Minibinder mutations against a DinB-like domain protein from Acidobacteriota, one design at a time

What stands out on this target is a valine on a helix, with a leucine beside it and charged residues around them. It gives a binder a small greasy patch to cover and a charged rim to satisfy. The target is a DinB-like domain-containing protein from an Acidobacteriota bacterium, and the binder is a 64-residue minibinder. All structures and outcomes here were computed by a structure prediction model; no assay measured any of them.

Target sequence: MQASACCSMEMESRMPPTKPKSASSSTKTNSEAERLAEQLRNAFDGEAWHGPALLELLSGVNAATAAAYPVPGAHSIWELVLHIVAWDDAVTRRIVLGKALQLNDAENFPAVNDQTPAAWKKTIADATKAHAQLVKTVEALPDRRLSERVPGKKYDIRFMLEGVAQHELYHAGQIAILKKAGK
Starting binder sequence: MSKYEEIIERAKNAKSKEEQKEAFKEMRKSAKDDSISNSEFSKIFSVLFDSGFDKYMPEFLDYD

Modelled complex:
Amino acid sequence: MQASACCSMEMESRMPPTKPKSASSSTKTNSEAERLAEQLRNAFDGEAWHGPALLELLSGVNAATAAAYPVPGAHSIWELVLHIVAWDDAVTRRIVLGKALQLNDAENFPAVNDQTPAAWKKTIADATKAHAQLVKTVEALPDRRLSERVPGKKYDIRFMLEGVAQHELYHAGQIAILKKAGK
Amino acid sequence: MSKYEEIIERAKNAKSKEEQKEAFKEMRKSAKDDSISNSEFSKIFSVLFDSGFDKYMPEFLDYD
Repeated sequence: MQASACCSMEMESRMPPTKPKSASSSTKTNSEAERLAEQLRNAFDGEAWHGPALLELLSGVNAATAAAYPVPGAHSIWELVLHIVAWDDAVTRRIVLGKALQLNDAENFPAVNDQTPAAWKKTIADATKAHAQLVKTVEALPDRRLSERVPGKKYDIRFMLEGVAQHELYHAGQIAILKKAGK
Repeated sequence: MSKYEEIIERAKNAKSKEEQKEAFKEMRKSAKDDSISNSEFSKIFSVLFDSGFDKYMPEFLDYD
């Protein structure tokens, strides 16, 4: 159910990224890419202006809490983390391959089949690795590629990367609420 | 030997910049033509990432 909200927002964010950025005052090859990478780090494990980063929010969440459904009709914390990982990986693939990539429903919200503490610990490690890979991929982009259209989409890489950071904060807010609802 | 098995062994054994670059190029080519799956791509990418190729990624991602 909630999967459509995430997918729809990304797919329905059709606003072309035509807003003029500050003219690049530098011929440096990746200063904008570095800024975008910093936004991704801030959302995941940095000190963000908005409040706790994703990794901090997950501190103290055990496997049982992660798997629970304290809000009827909403995703569990675990499902939201897997969803974030899936999109970090998908965005990395889009950048590296430059080809149209879609996530089907099962890829968008992977099932939580193993709910042991060991599986939860692995989920956190996987999220950390997917994030690190995406950040390093973005840091490696020359700025000229940020205006390339994402194949199959009506937006460019810059718009997609801004959206990824926003998407993670959106779900971090849901996770913060789910932690409280599971009291 | 599957295409995936060829590439991941190359990635595991890549020690020089040139060997890492060749493994990366083969991975990208094979993912683009669907010779390897998304899951297989992620495994190969992770092996290369763990080998430290990220310091060469600007060159790999600039089309040059």

The valine is the target's Val96 and its neighbor is Leu97. In the starting design, the binder's Phe24, Arg28, Phe41 and Leu61 covered Val96. Further along the binder's third helix, Phe45 sat on the target's Thr92 and Gln133, and Phe49 on Ala132, Gln133 and Lys136. Binder Asp34 and Asp50 formed salt bridges with target Lys99 and Lys129. Every design below was compared with the best design so far.

The first mutation was Ser42Asn, on the binder's third helix. Ser42 only grazed the target's Arg93. The mutation was predicted to improve binding, so Asn42 was carried forward. Asn42 rested on Asp89 and hydrogen-bonded to Arg93, probably because its longer amide side chain reaches charged neighbors that serine could not.

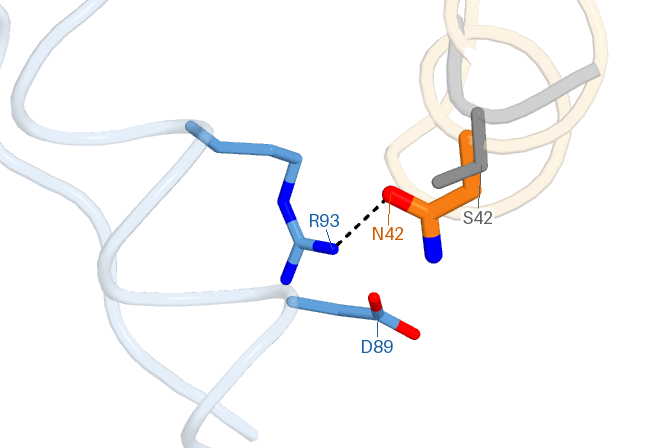
Ser42Asn with target residues Asp89 and Arg93; the old side chain is gray, the new one orange and the target blue. Dashes in these pictures mark polar contacts in a single prediction; the description keeps to bonds found in a majority of the models.

Next came Lys32Leu on helix 2, where the lysine lay against the target's Leu97. It scored level with the best design so far and was not kept. Leu32 touched Leu97 and also Lys99. The lysine's carbon chain already covered Leu97, which may be why a greasier residue added little.

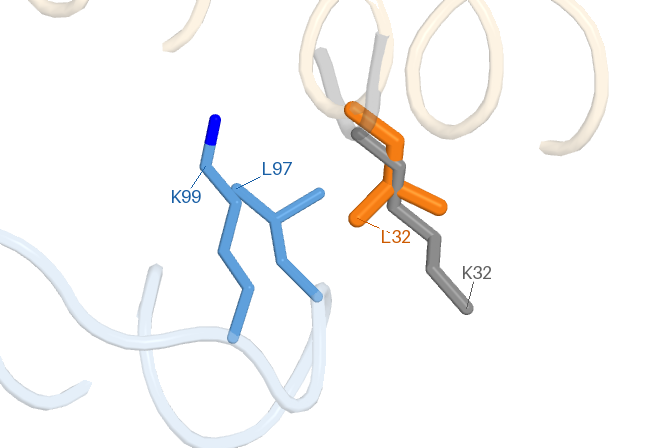
Lys32Leu beside the target's Leu97 and Lys99.

The third design paired Phe45Tyr with Asp62Glu. Phe45 packed against the target's Thr92 and Gln133, while Asp62, in the loop near the binder's C-terminus, held a salt bridge with Arg144. The score was about even, and the pair was dropped. Tyr45 added contact with Val96 and a hydrogen bond to Thr137, and Glu62 kept the salt bridge. Two hydrogen bonds elsewhere disappeared, from Leu61's backbone to Arg145 and from Tyr63 to the backbone of Val96, so gains and losses may have cancelled.

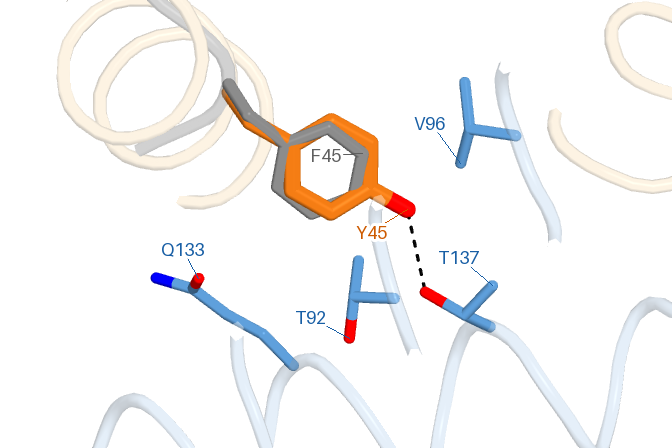
Phe45Tyr with target residues Thr92, Val96, Gln133 and Thr137.

Asn42Tyr + Phe49Asn changed two helix 3 positions: Asn42, on Asp89 and Arg93, and Phe49, on Ala132, Gln133 and Lys136. This design was predicted to bind far more weakly, and neither mutation was kept. Tyr42 still reached Asp89 and Arg93, but Asn49 touched only Lys136, and Asp50 lost its salt bridge with Lys129. A small polar side chain probably cannot replace the surface of a phenylalanine, though the two mutations were not separated.

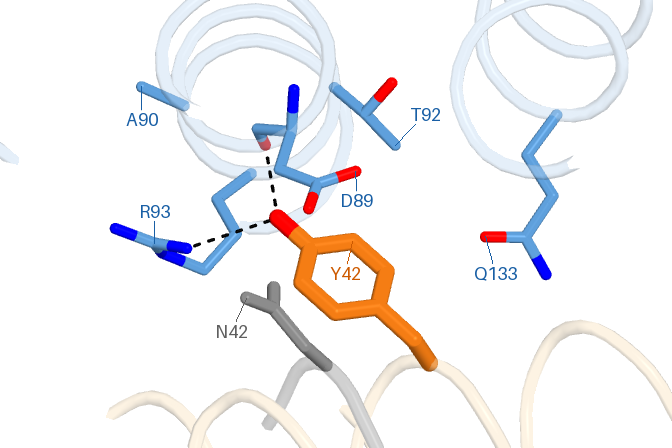
Asn42Tyr with target residues Asp89, Ala90, Thr92, Arg93 and Gln133.

Phe41Trp + Asp62Glu came next. Phe41 covered the target's Arg93, Val96 and Leu97, and Asp62 again started from its salt bridge with Arg144. The pair was inferior by the score, so Phe41 and Asp62 stayed. Trp41 touched the same three residues and Glu62 kept the salt bridge. The hydrogen bonds lost elsewhere were the same two lost in the evenly scored Tyr45 design, so the contacts do not explain this result.

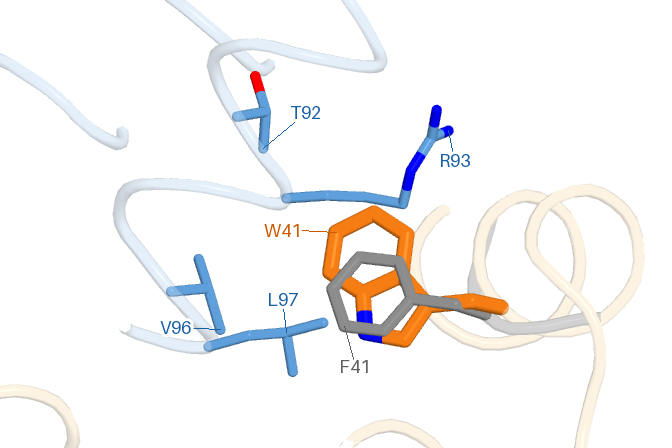
Phe41Trp with target residues Thr92, Arg93, Val96 and Leu97.

Phe45Trp was tried alone, replacing a phenylalanine that sat on Thr92 and Gln133. It is predicted to impair binding, and Phe45 was retained. Trp45 met Thr92 and Val96 but lost Gln133, which Tyr45 had kept. The larger ring system may simply be too bulky to settle here.

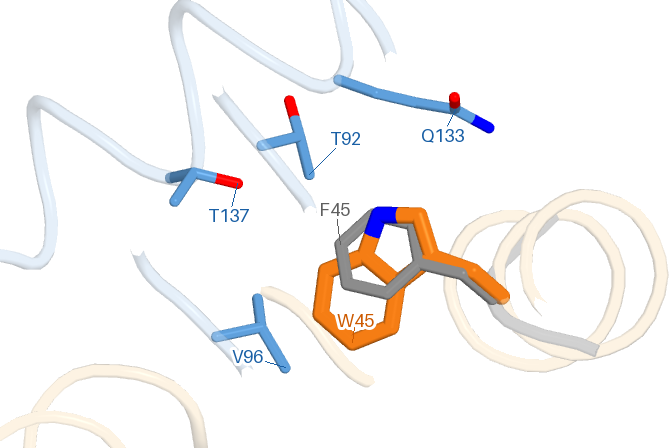
Phe45Trp with target residues Thr92, Val96, Gln133 and Thr137.

Arg28His tested helix 2, where Arg28 lay over the target's Val96 and Leu97 and hydrogen-bonded to the backbone of Val96. The score hardly moved, and arginine stayed. His28 made all the same contacts, which fits the even result and suggests that arginine's full charge is not essential here.

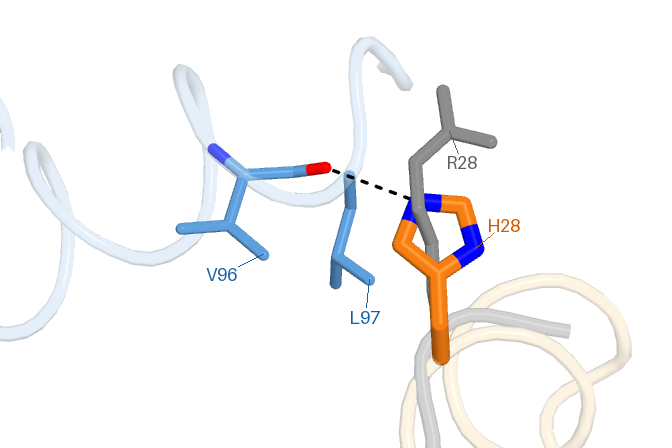
Arg28His over the target's Val96 and Leu97.

Phe41Asp + Asp64Ile joined the core of helix 3 to the binder's last residue. Phe41 covered Arg93, Val96 and Leu97; Asp64 merely brushed Arg144. The design scores below the best design so far, and both mutations were discarded. Asp41 formed a salt bridge with Arg93 and kept Leu97 but lost Val96, while Ile64 made only glancing contacts. A charged side chain is a poor match for a valine, a likely but unisolated cause.

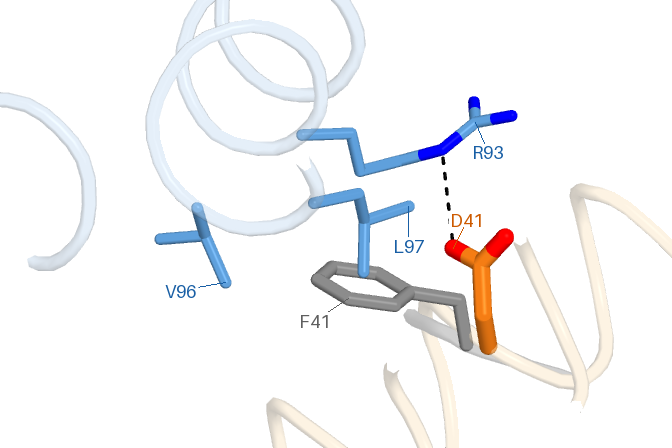
Phe41Asp with target residues Arg93, Val96 and Leu97.

Asp64Glu then changed that last residue by itself, again starting from a passing touch on Arg144. Predicted binding was essentially unchanged, and Asp64 stayed. Glu64 did no more than graze Arg144, so a longer acid evidently gained no firm hold.

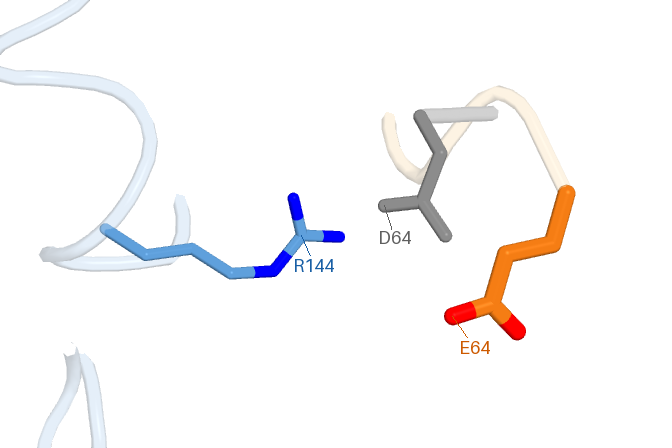
Asp64Glu near the target's Arg144, with the old binder laid onto the new pose.

Phe49Thr was a single mutation at the phenylalanine resting on Ala132, Gln133 and Lys136. It is predicted to bind more weakly, and Phe49 was kept. Thr49 hydrogen-bonded to Gln133 but no longer covered Ala132 or Lys136. One polar contact probably did not repay the lost aromatic surface.

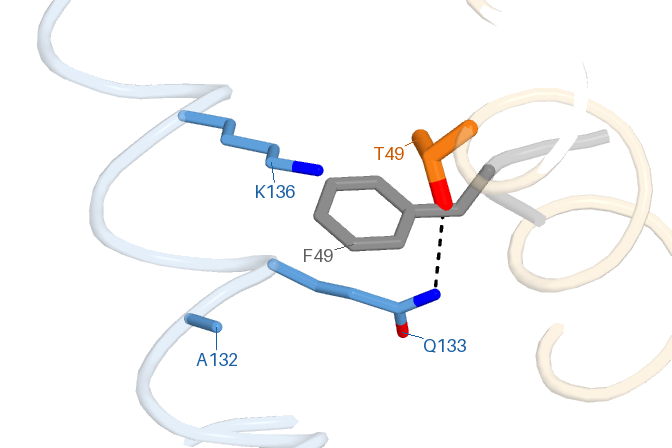
Phe49Thr with target residues Ala132, Gln133 and Lys136.

Asp62Asn + Tyr63Pro altered the C-terminal loop. Asp62 had its salt bridge with Arg144, and Tyr63 packed on Arg145 and hydrogen-bonded to the backbone of Ile95 and Val96. Together the mutations made a design superior by the score, and both were carried forward with Asn42. Asn62 hydrogen-bonded to Arg145 and to the backbone of Ala140, and packed on Pro142. Pro63 had no steady target contact. Asn62's new bonds may outweigh what Tyr63 gave up, but neither mutation was tested alone.

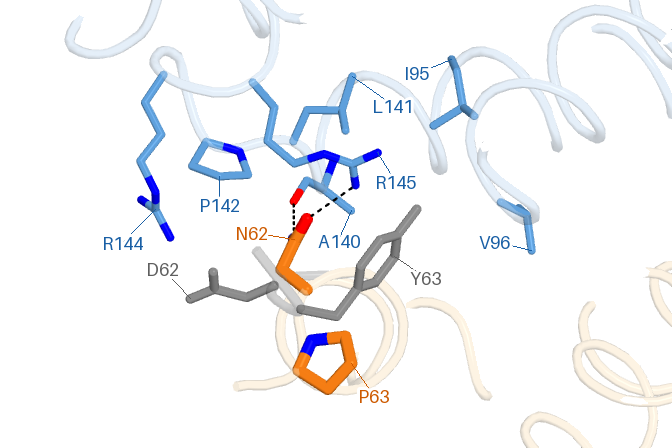
Asp62Asn and Tyr63Pro with target residues Ile95, Val96, Ala140, Leu141, Pro142, Arg144 and Arg145.

Arg28Tyr + Phe49Thr followed. Arg28 lay on Val96 and Leu97, Phe49 on Ala132, Gln133 and Lys136. Predicted binding fell sharply, and both original residues stayed. Tyr28 kept Leu97 but lost Val96; Thr49 again had only its hydrogen bond to Gln133. The loss of Phe49's surface probably contributed, since Phe49Thr also scored worse alone, but Tyr28's share is unknown.

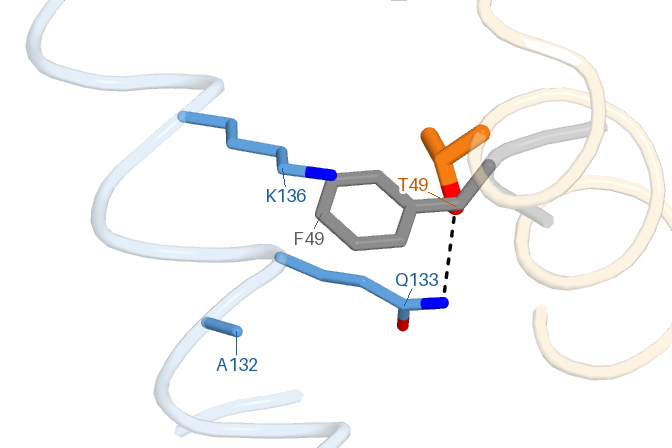
Phe49Thr, in the design with Arg28Tyr, with target residues Ala132, Gln133 and Lys136.

Asn42Gln + Met57Ile paired helix 3 with helix 4. Asn42 touched Asp89 and Arg93; Met57 packed on Lys136 and Thr137. The result was predicted to be weaker binding, and neither mutation was adopted. Gln42 hydrogen-bonded to both Asp89 and Arg93, whereas Ile57 gave up Lys136 and Thr137 for Ala140. The shorter, branched isoleucine may be the weak point, but the design cannot prove it.

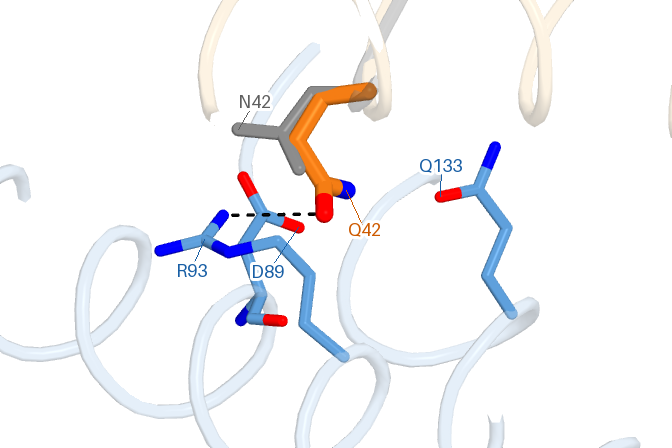
Asn42Gln with target residues Asp89, Arg93 and Gln133.

In Phe49Leu + Asn62Asp, Phe49 started from Ala132, Gln133 and Lys136, and Asn62 from Ala140, Pro142 and Arg145. This design also ranked below the best design so far and was set aside. Leu49 lost Ala132. Asp62 regained the salt bridge with Arg144 but lost its bonds to Ala140 and Arg145. Leucine's smaller, non-aromatic side chain may cover less, though either mutation could be responsible.

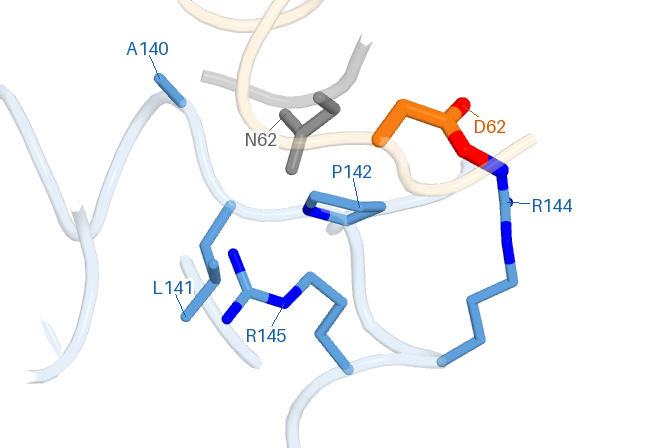
Asn62Asp with target residues Ala140, Leu141, Pro142, Arg144 and Arg145.

Ser46Asp replaced a helix 3 serine that hydrogen-bonded to Lys129. The score was about the same, so serine remained. Asp46 hydrogen-bonded to Gln133 instead of Lys129, and one polar contact traded for another may explain the tie.

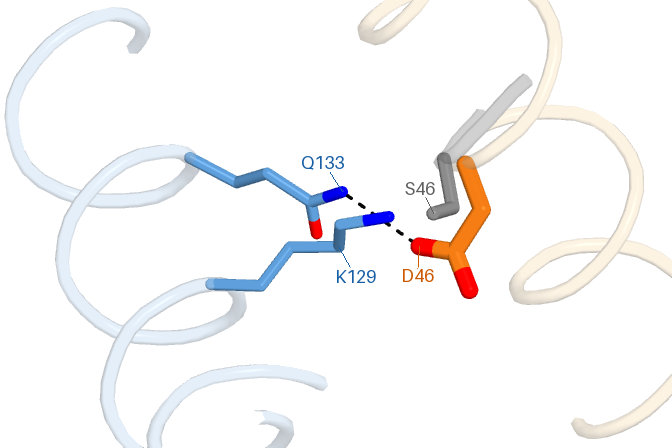
Ser46Asp with target residues Lys129 and Gln133.

Phe45Ser + Asp50Glu began with Phe45 on Thr92, Val96 and Gln133, and Asp50 in its salt bridge with Lys129. The pair was predicted to impair binding and was rejected. Ser45 barely reached Gln133, while Glu50 kept the salt bridge. The loss of phenylalanine's bulk is therefore the likelier cause, though not an isolated one.

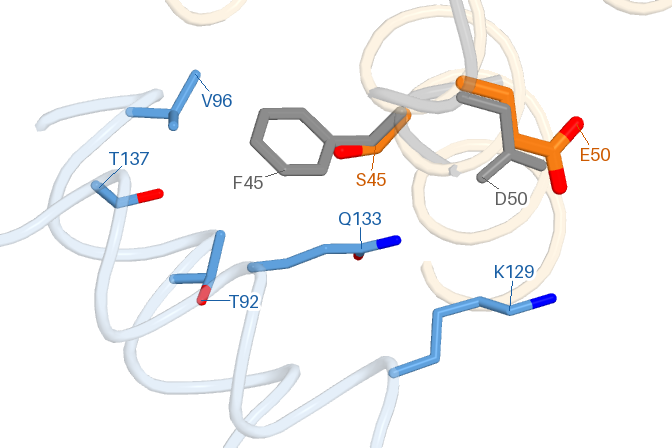
Phe45Ser and Asp50Glu with target residues Thr92, Val96, Lys129, Gln133 and Thr137.

The overall best design therefore carries Ser42Asn + Asp62Asn + Tyr63Pro, and it scores far above the starting design.

Final binder sequence: MSKYEEIIERAKNAKSKEEQKEAFKEMRKSAKDDSISNSEFNKIFSVLFDSGFDKYMPEFLNPD

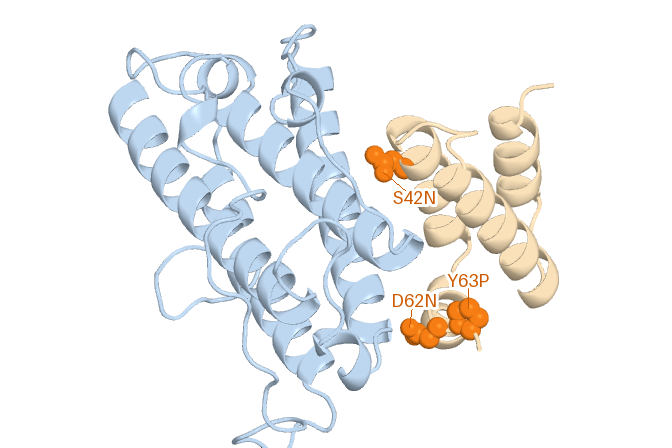
The whole final complex, with the target pale blue, the binder pale orange and the side chains that differ from the start as orange spheres.

For this target, the predictions favor an aromatic spine on helix 3. Position 49 wants phenylalanine over Ala132, Gln133 and Lys136: threonine scored worse alone, and asparagine and leucine did so in pairs. Position 45 wants a ring of moderate size; tyrosine held level alongside another mutation, tryptophan scored worse alone, and serine worse in a pair. Phenylalanine is also the safest choice at 41, over Val96 and Leu97, though both alternatives were tested only in pairs. At 42, a compact amide suits Asp89 and Arg93; it beat serine outright, while the poor results for tyrosine and glutamine came with second mutations. In the C-terminal loop, Asn62 and Pro63 are favored as a pair, with their separate effects unknown. Positions 28, 32, 46 and 64 each tolerated a single change without gain. What to avoid is trading the aromatic surface for small or polar side chains, or assuming that a bigger ring will cover the patch better.